Q: The target is a DUF4251 domain-containing protein from Chitinophagaceae.

Target sequence: MKNVWLAIIAFICLPAIGWAQQPKKDKKAEIKAIVEAQNYVFKAQTALPTAGTTRQLTSDYSLQVSKDTIVSDLPYFGRAFTAPLNPSEGPLQFTTTKFQYMVSTNKKGGWNVTITPQDVSDPHELIMTIFDNGSASMVVNSTNRQPISFNGYITAKK

Starting binder: SDLEEEKRRIREQMRRLLEEMEREIREAGPDNPVARENREGLANWQRRLAGVDDDQLDTLFLLFQANLRLFRRLLEEERRRQQ

Co-folded model of the target and the binder:
């Protein structure tokens, strides 16, 4: 008859304890690694203009951060303060290859990152607060229009 | 806790700066368009401060400080232009 297979049951009880089962600890270390490497993407989920209400973002708005290049594809909502006052709808779309990048640790964990582009006319400063879990907020300071903030998260580049 | 006290100090500092900003708006007068734009904004800042959670407070304060610096620069430029 057809089923005379002796299955050798190897009694190997491997404890499945591993680094893959520590998501919070691994997440903090992962975030630390990409922040310190200066190699990550900020994904914007909401915009918080100076005036008006929080806006939910459904497109792939991002700030890509590397050591030699920062690429912004972010929306803008707010007003220009040049006279006369006008609404501004110009997006925060730029590439900077000449910028200052400063990072410091927060007292309660996480990082503050300050980016000062030197080869674009706007913005003049981006300030990012990054939490240990990868959640992040960013304030974009413009020369002649209202500042805007974003909530989102950071992740590794693909 | 020390963290709660730090957040209280940040809220108090923002309130004091909002009072300063209100005073600066009044002193600039109704004909300054920078002051006029930011007059409605005061109530909005006060509502945001009252409703913000501690984990978003630092970001709100950074946004407010950026607005305050820009407001003060543009306010003085407009005042000088009108004189």
């Amino acid at each position: 008859m057809k089923n005379v297979w002796l299955a050798i049951i190897a009694f190997i009880c491997l404890p499945a304890i591993g680094w893959a089962q520590q998501p919070k600890k691994d997440k903090k270390a992962e975030i630390k690694a990409i922040v310190e490497a200066q190699n990550y993407v900020f994904k914007a989920q909401t915009a918080l203009p100076t005036a008006g209400t929080t806006r939910q973002l459904t497109s792939d708005y991002s700030l890509q951060v590397s050591k030699d290049t920062i690429v912004s594809d972010l929306p803008y909502f707010g007003r220009a303060f040049t006279a006369p006052l006008n609404p501004s709808e110009g997006p925060l779309q730029f590439t900077t290859t000449k910028f200052q990048y400063m990072v410091s640790t927060n007292k309660k964990g996480g990082w503050n990152v300050t980016i000062t582009p030197q080869d674009v006319s706007d913005p003049h400063e981006l300030i990012m607060t990054i939490f240990d879990n990868g959640s992040a907020s960013m304030v974009v300071n413009s020369t002649n229009r209202q500042p805007i903030s974003f909530n989102g998260y950071i992740t590794a580049k693909k | 806790s020390d963290l709660e006290e730090e957040k209280r100090r940040i809220r108090e500092q923002m309130r004091r700066l909002l009072e300063e900003m209100e005073r600066e708006i009044r002193e600039a007068g109704p004909d300054n368009p920078v002051a006029r734009e930011n007059r409605e904004g005061l109530a909005n800042w006060q509502r945001r401060l009252a409703g913000v959670d501690d984990d978003q407070l630092d970001t709100l304060f950074l946004l407010f400080q950026a607005n305050l610096r820009l407001f003060r620069r543009l306010l003085e430029e407009e005042r000088r232009r009108q004189q």

All structures and outcomes here are computed predictions, untested by experiment. What does K7D/D55Q do to the binder?

A: It is predicted to boost binding greatly, and both edits enter the parent. In helix 1, K7 has no lasting contact, whereas D7 forms a salt bridge with target K108. In helix 3, D55 only grazes target F131, while Q55 rests against it. Opposite charges and a neutral neighbour for the ring may both help, but their contributions cannot be separated.

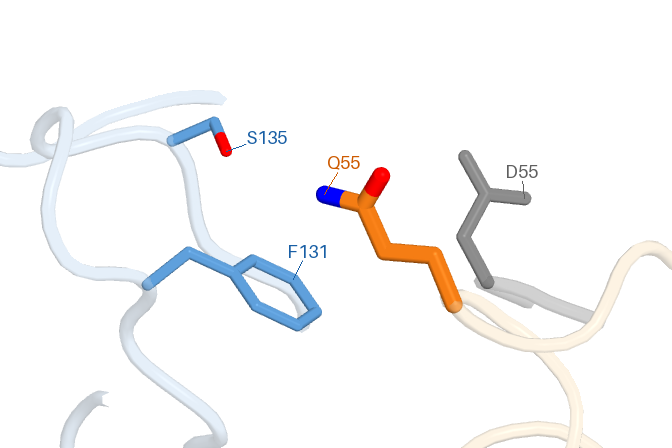
D55Q beside target F131 and S135, with the old side chain gray, the new one orange and target residues blue. Dashes in these pictures mark polar contacts in a single prediction; the discussion ignores those that don't recur across predictions.

Q: How about L62E/R73N, both in helix 3?

A: The pair ranks lower, so the parent stays. E62 keeps the leucine's contact with target I127 and adds V139, but brings a charge to these hydrophobic residues. N73 loses the arginine's hydrogen bonds to target N144 and the T143 backbone. Either edit could be responsible.

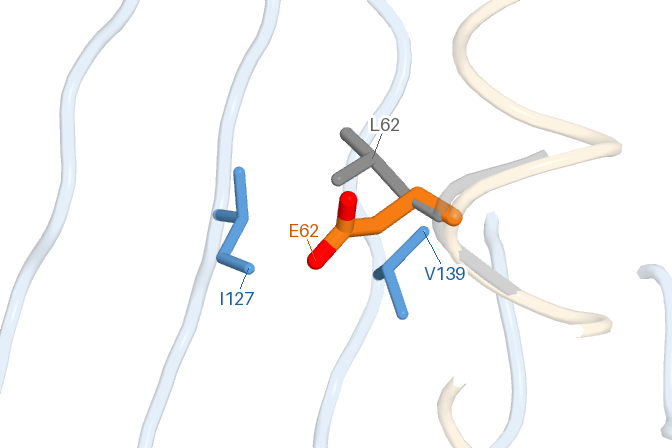
L62E with target I127 and V139.

Q: And lengthening two helix 3 acids, D54E/D58E?

A: That is predicted to be tolerated, without gain, and is not kept. Position 54 retains its backbone hydrogen bond to target K108, while position 58 trades a salt bridge with that lysine for a hydrogen bond to target N106.

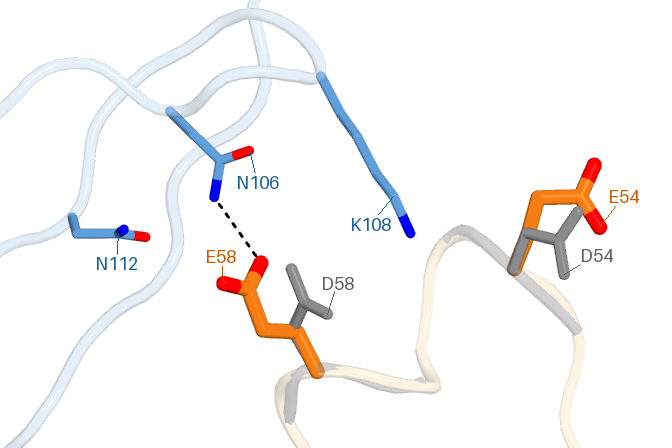
D54E and D58E near target N106, K108 and N112.

Q: What happens with E37A/L63Q?

A: It outperforms the parent in silico and replaces it. In helix 3, Q63 preserves the leucine's packing against target V139, P147, I148 and S149, and adds hydrogen bonds to target T50, S149 and the backbones of L48 and P147. In helix 2, A37 gives up a salt bridge to target R79 but still touches F81. Satisfying the target's polar groups plausibly explains the gain, though this step isolates neither edit.

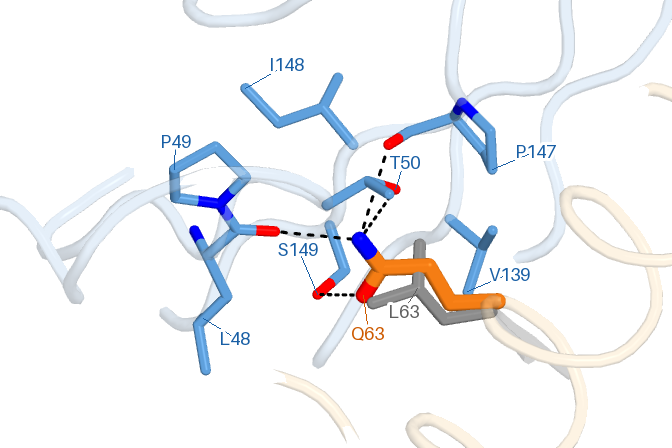
L63Q among target L48, T50, V139, P147 and S149.

Q: Does Q55L/L62I change anything?

A: It ranks level with the parent and is set aside. L55 still meets target F131 and adds K108; I62 still meets target I127 and adds V139. The extra packing brings no evident benefit.

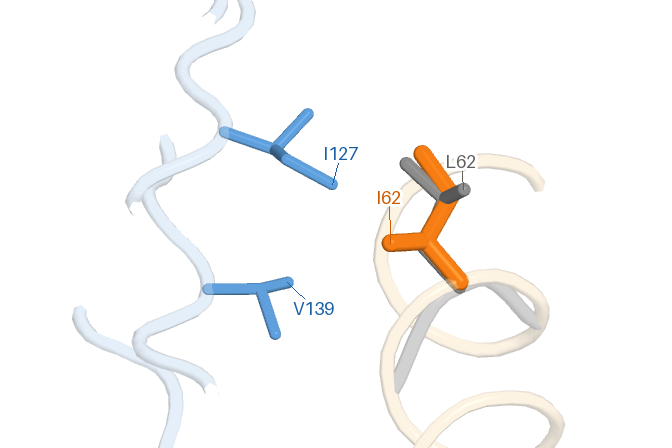
L62I next to target I127 and V139.

Q: What about D58Q alone?

A: The prediction is a tie, so D58 remains. Hydrogen bonds to target N112 and T129 replace the salt bridge to K108, suggesting that this position can do without a charge.

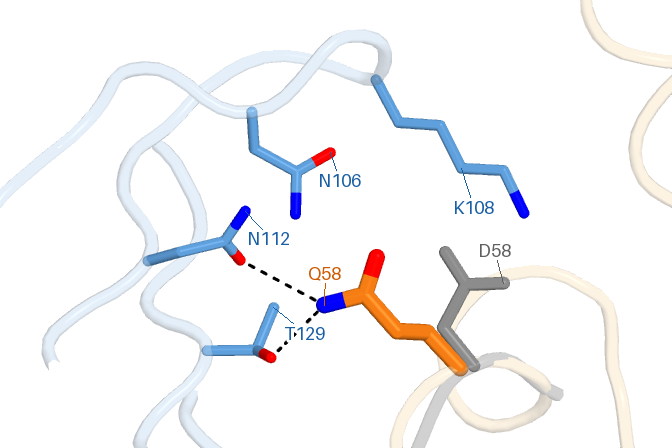
D58Q with target N106, K108, N112 and T129.

Q: And reversing a charge in helix 2, with R47E?

A: It ranks about the same and is not retained. Neither side chain contacts the target consistently, which probably explains the indifference.

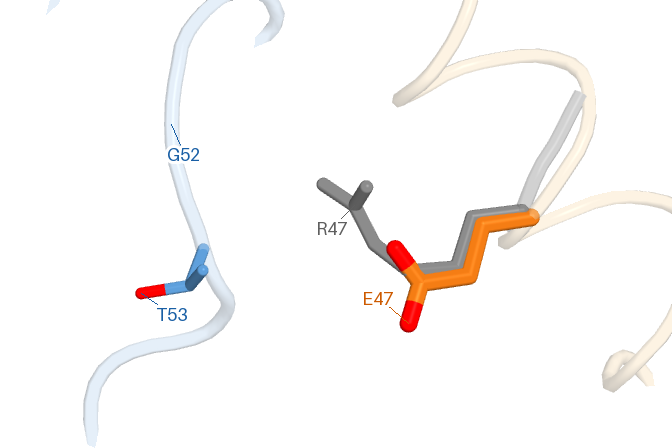
R47E shown with target G52 and T53.

Q: How does N44F, in the same helix, fare?

A: It comes out behind in the prediction and is dropped. N44 hydrogen bonds to the target backbone at P49, T50 and G52, whereas F44 merely leans on T50. The binder also shifts, losing packing from its W45, R48 and Q55 despite new contacts from E40 and Q56. The ring may be too bulky for the original fit.

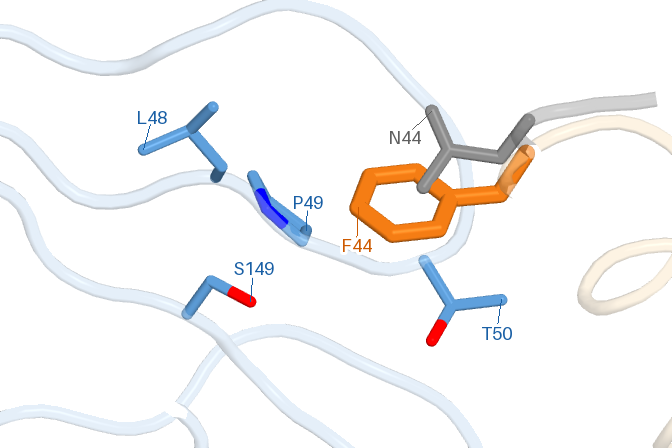
N44F near target L48, P49, T50 and S149, with the old binder laid onto the new pose.

Q: What comes of R48V/Q63Y?

A: This step is predicted to be severely damaging and is rejected. In the parent, R48 of helix 2 lies against target L48, and Q63 holds a network of hydrogen bonds. Tyrosine may not fit there, but the variant cannot be placed reliably on the target, so the cause is uncertain.

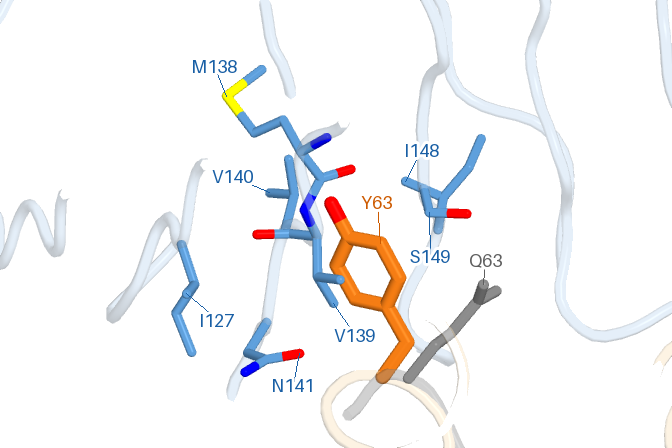
Q63Y laid onto the parent's pose, near target I127, V139, N141, I148 and S149.

Q: And N67F, in helix 3?

A: It ranks far lower, so N67 stays. Like the asparagine, F67 touches target T50 and P147, and it also reaches F81. However, binder N44 loses its bond to target G52, and binder R48 leaves target L48. The larger side chain may wedge helix 2 away.

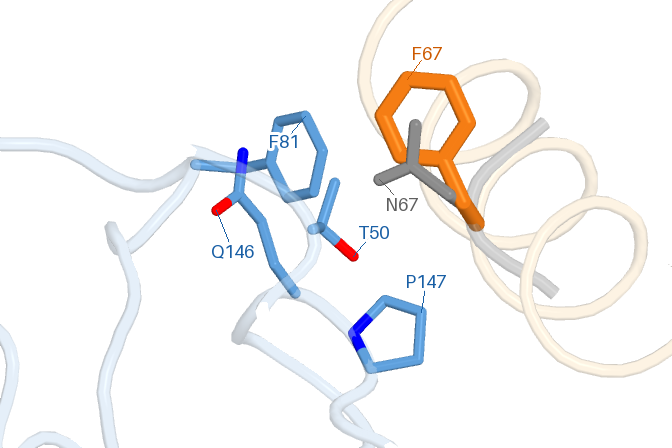
N67F among target T50, F81, Q146 and P147.

Q: What does A37Q/T59L do?

A: It underperforms in silico and is discarded. Position 37 touches target F81 either way. In helix 3, T59 sits against target S137, while L59 also reaches I127, M138 and V139. Crowding is possible, but the contacts do not clearly explain the decline.

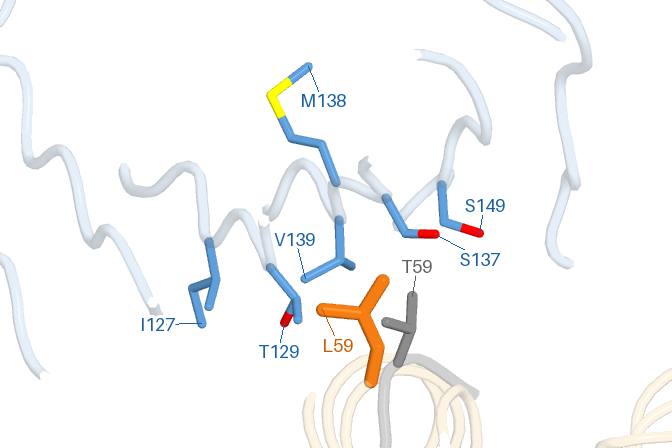
T59L facing target I127, S137, M138 and V139.

Q: How about L3F, in helix 1?

A: Predicted binding is essentially unchanged, and the parent stands. F3 extends the leucine's contact with target K107 to K108, while binder D58 loses its salt bridge, which again looks dispensable.

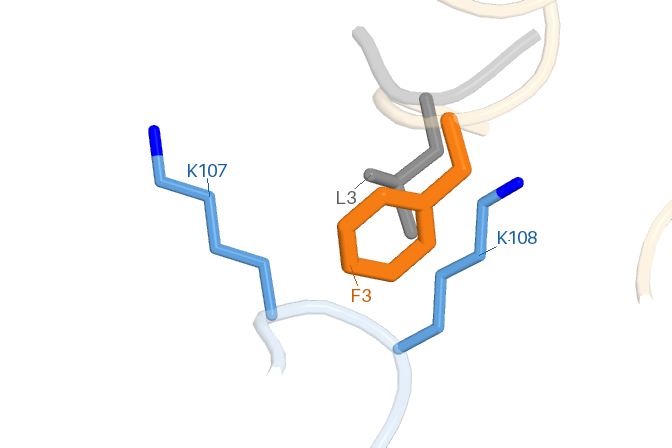
L3F beside target K107 and K108.

Q: What is the result of G41H/A66S?

A: It is predicted to diminish binding sharply and is not adopted. In the parent, G41 of helix 2 just brushes target T50, and A66 of helix 3 sits against target P147. The variant has no dependable bound structure. Histidine may lack room, or serine may suit the proline ring poorly.

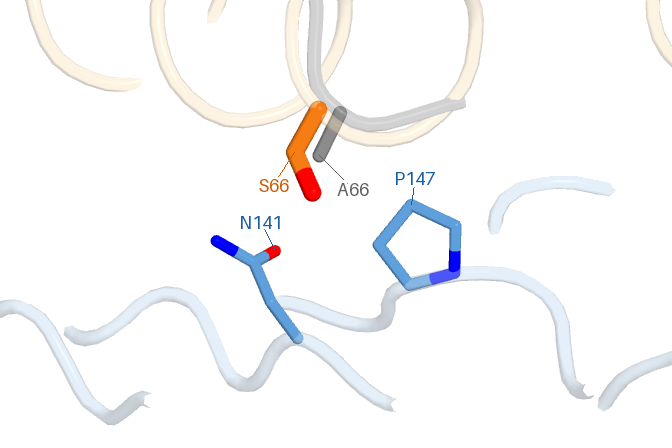
A66S laid onto the parent's pose, with target N141 and P147.

Q: And N38D/N44I, in helix 2?

A: It comes out even in the prediction, leaving the parent in place. Position 38 stays at the fringe, near target Q146. I44 exchanges the asparagine's hydrogen bonds for packing against target A51 and G52, while binder R48 picks up bonds to the target backbone at P49 and G52. That compensation may be why this variant holds up where N44F does not.

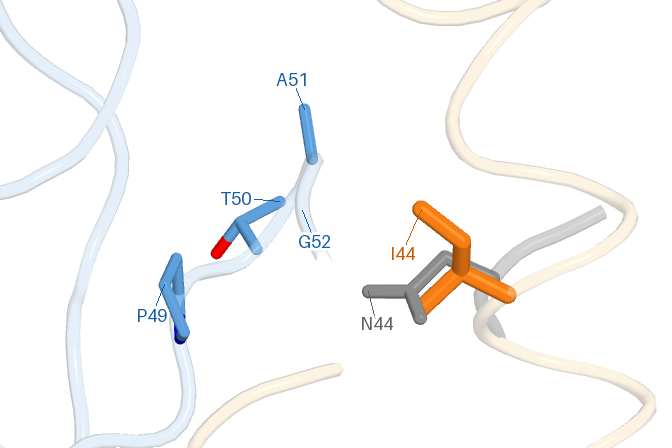
N44I along target P49, T50, A51 and G52.

Q: Where does D7N/L70Q land?

A: Far behind in the prediction, so neither edit is kept. The step removes the charge that pairs with target K108 and puts a polar group where L70, in helix 3, nestles against target F81 and R145. Both could matter, but no trustworthy arrangement of the complex emerges.

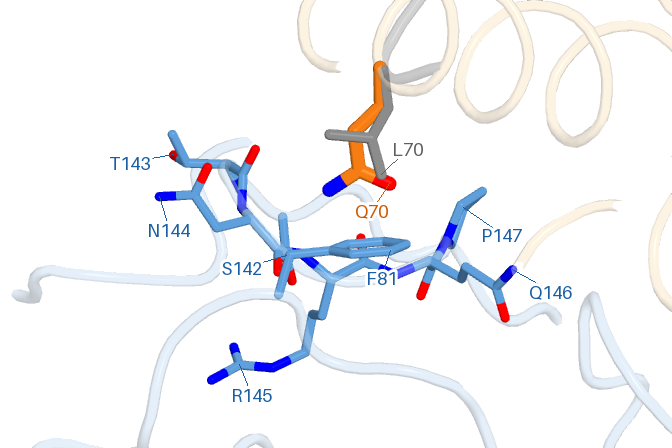
L70Q laid onto the parent's pose, near target F81, R145 and P147.

Q: What about W45Y, in helix 2?

A: It is predicted to be advantageous and is kept. Y45 lies against target T50 as the tryptophan does and adds a hydrogen bond to it. Binder E40 gains contacts with target A51 and G52, although binder Q63 and N67 lose theirs with T50. A smaller ring bearing a hydroxyl seems to suit this loop.

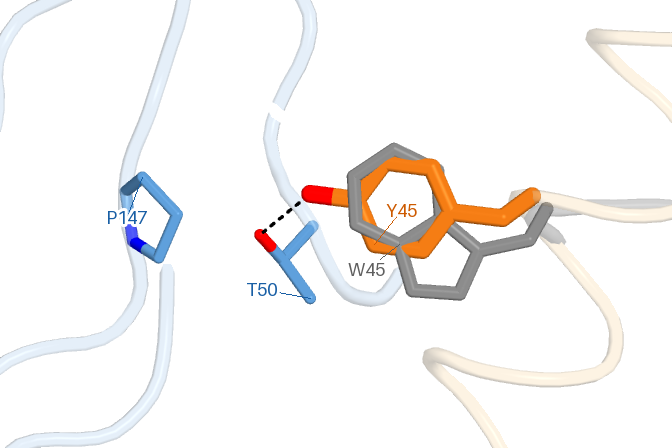
W45Y with target T50 and P147.

Q: Which design ranks highest overall?

A: The one carrying K7D/E37A/W45Y/D55Q/L63Q, which ranks far higher than the start and has a confidently predicted interface.

Its sequence: SDLEEEDRRIREQMRRLLEEMEREIREAGPDNPVARANREGLANYQRRLAGVDDQQLDTLFLQFQANLRLFRRLLEEERRRQQ

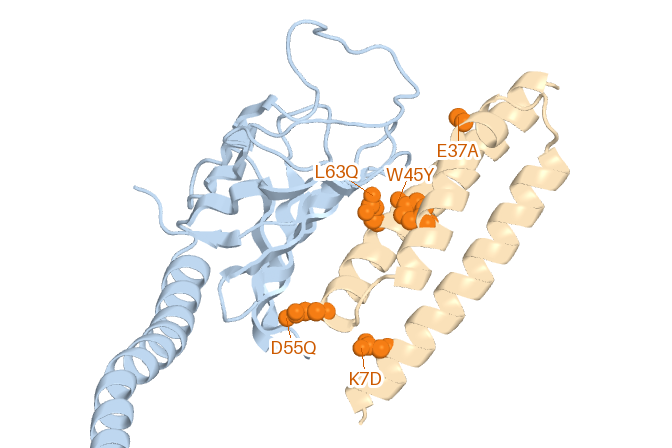
The final complex, with the target pale blue, the binder pale orange and side chains that differ from the start as orange spheres.

Q: What does this target want from a binder?

A: The predictions favor modest side chains that both pack and hydrogen bond: glutamine at binder position 63, against target P147 to S149, and tyrosine at 45, against target T50. They also favor an acid at 7 near target K108 and a neutral residue at 55 on target F131. The evidence for 7, 55 and 63 comes from paired edits.

The highest-ranking design also keeps a small A66 on target P147, hydrophobic L70 and L74 on target F81, and a long R73 reaching target T143 and N144. Hydrogen bonds to the target backbone around P49 to G52 appear worth preserving, whether binder N44 or R48 supplies them. Binder positions 3, 47, 54 and 58 tolerate the edits tried.

The predictions disfavor phenylalanine at 44 or 67. Less certainly, since these edits come in pairs, they caution against added bulk at 41, 59 or 63 and polar replacements at 62, 66 or 70. Touching more of the target does not by itself improve predicted binding.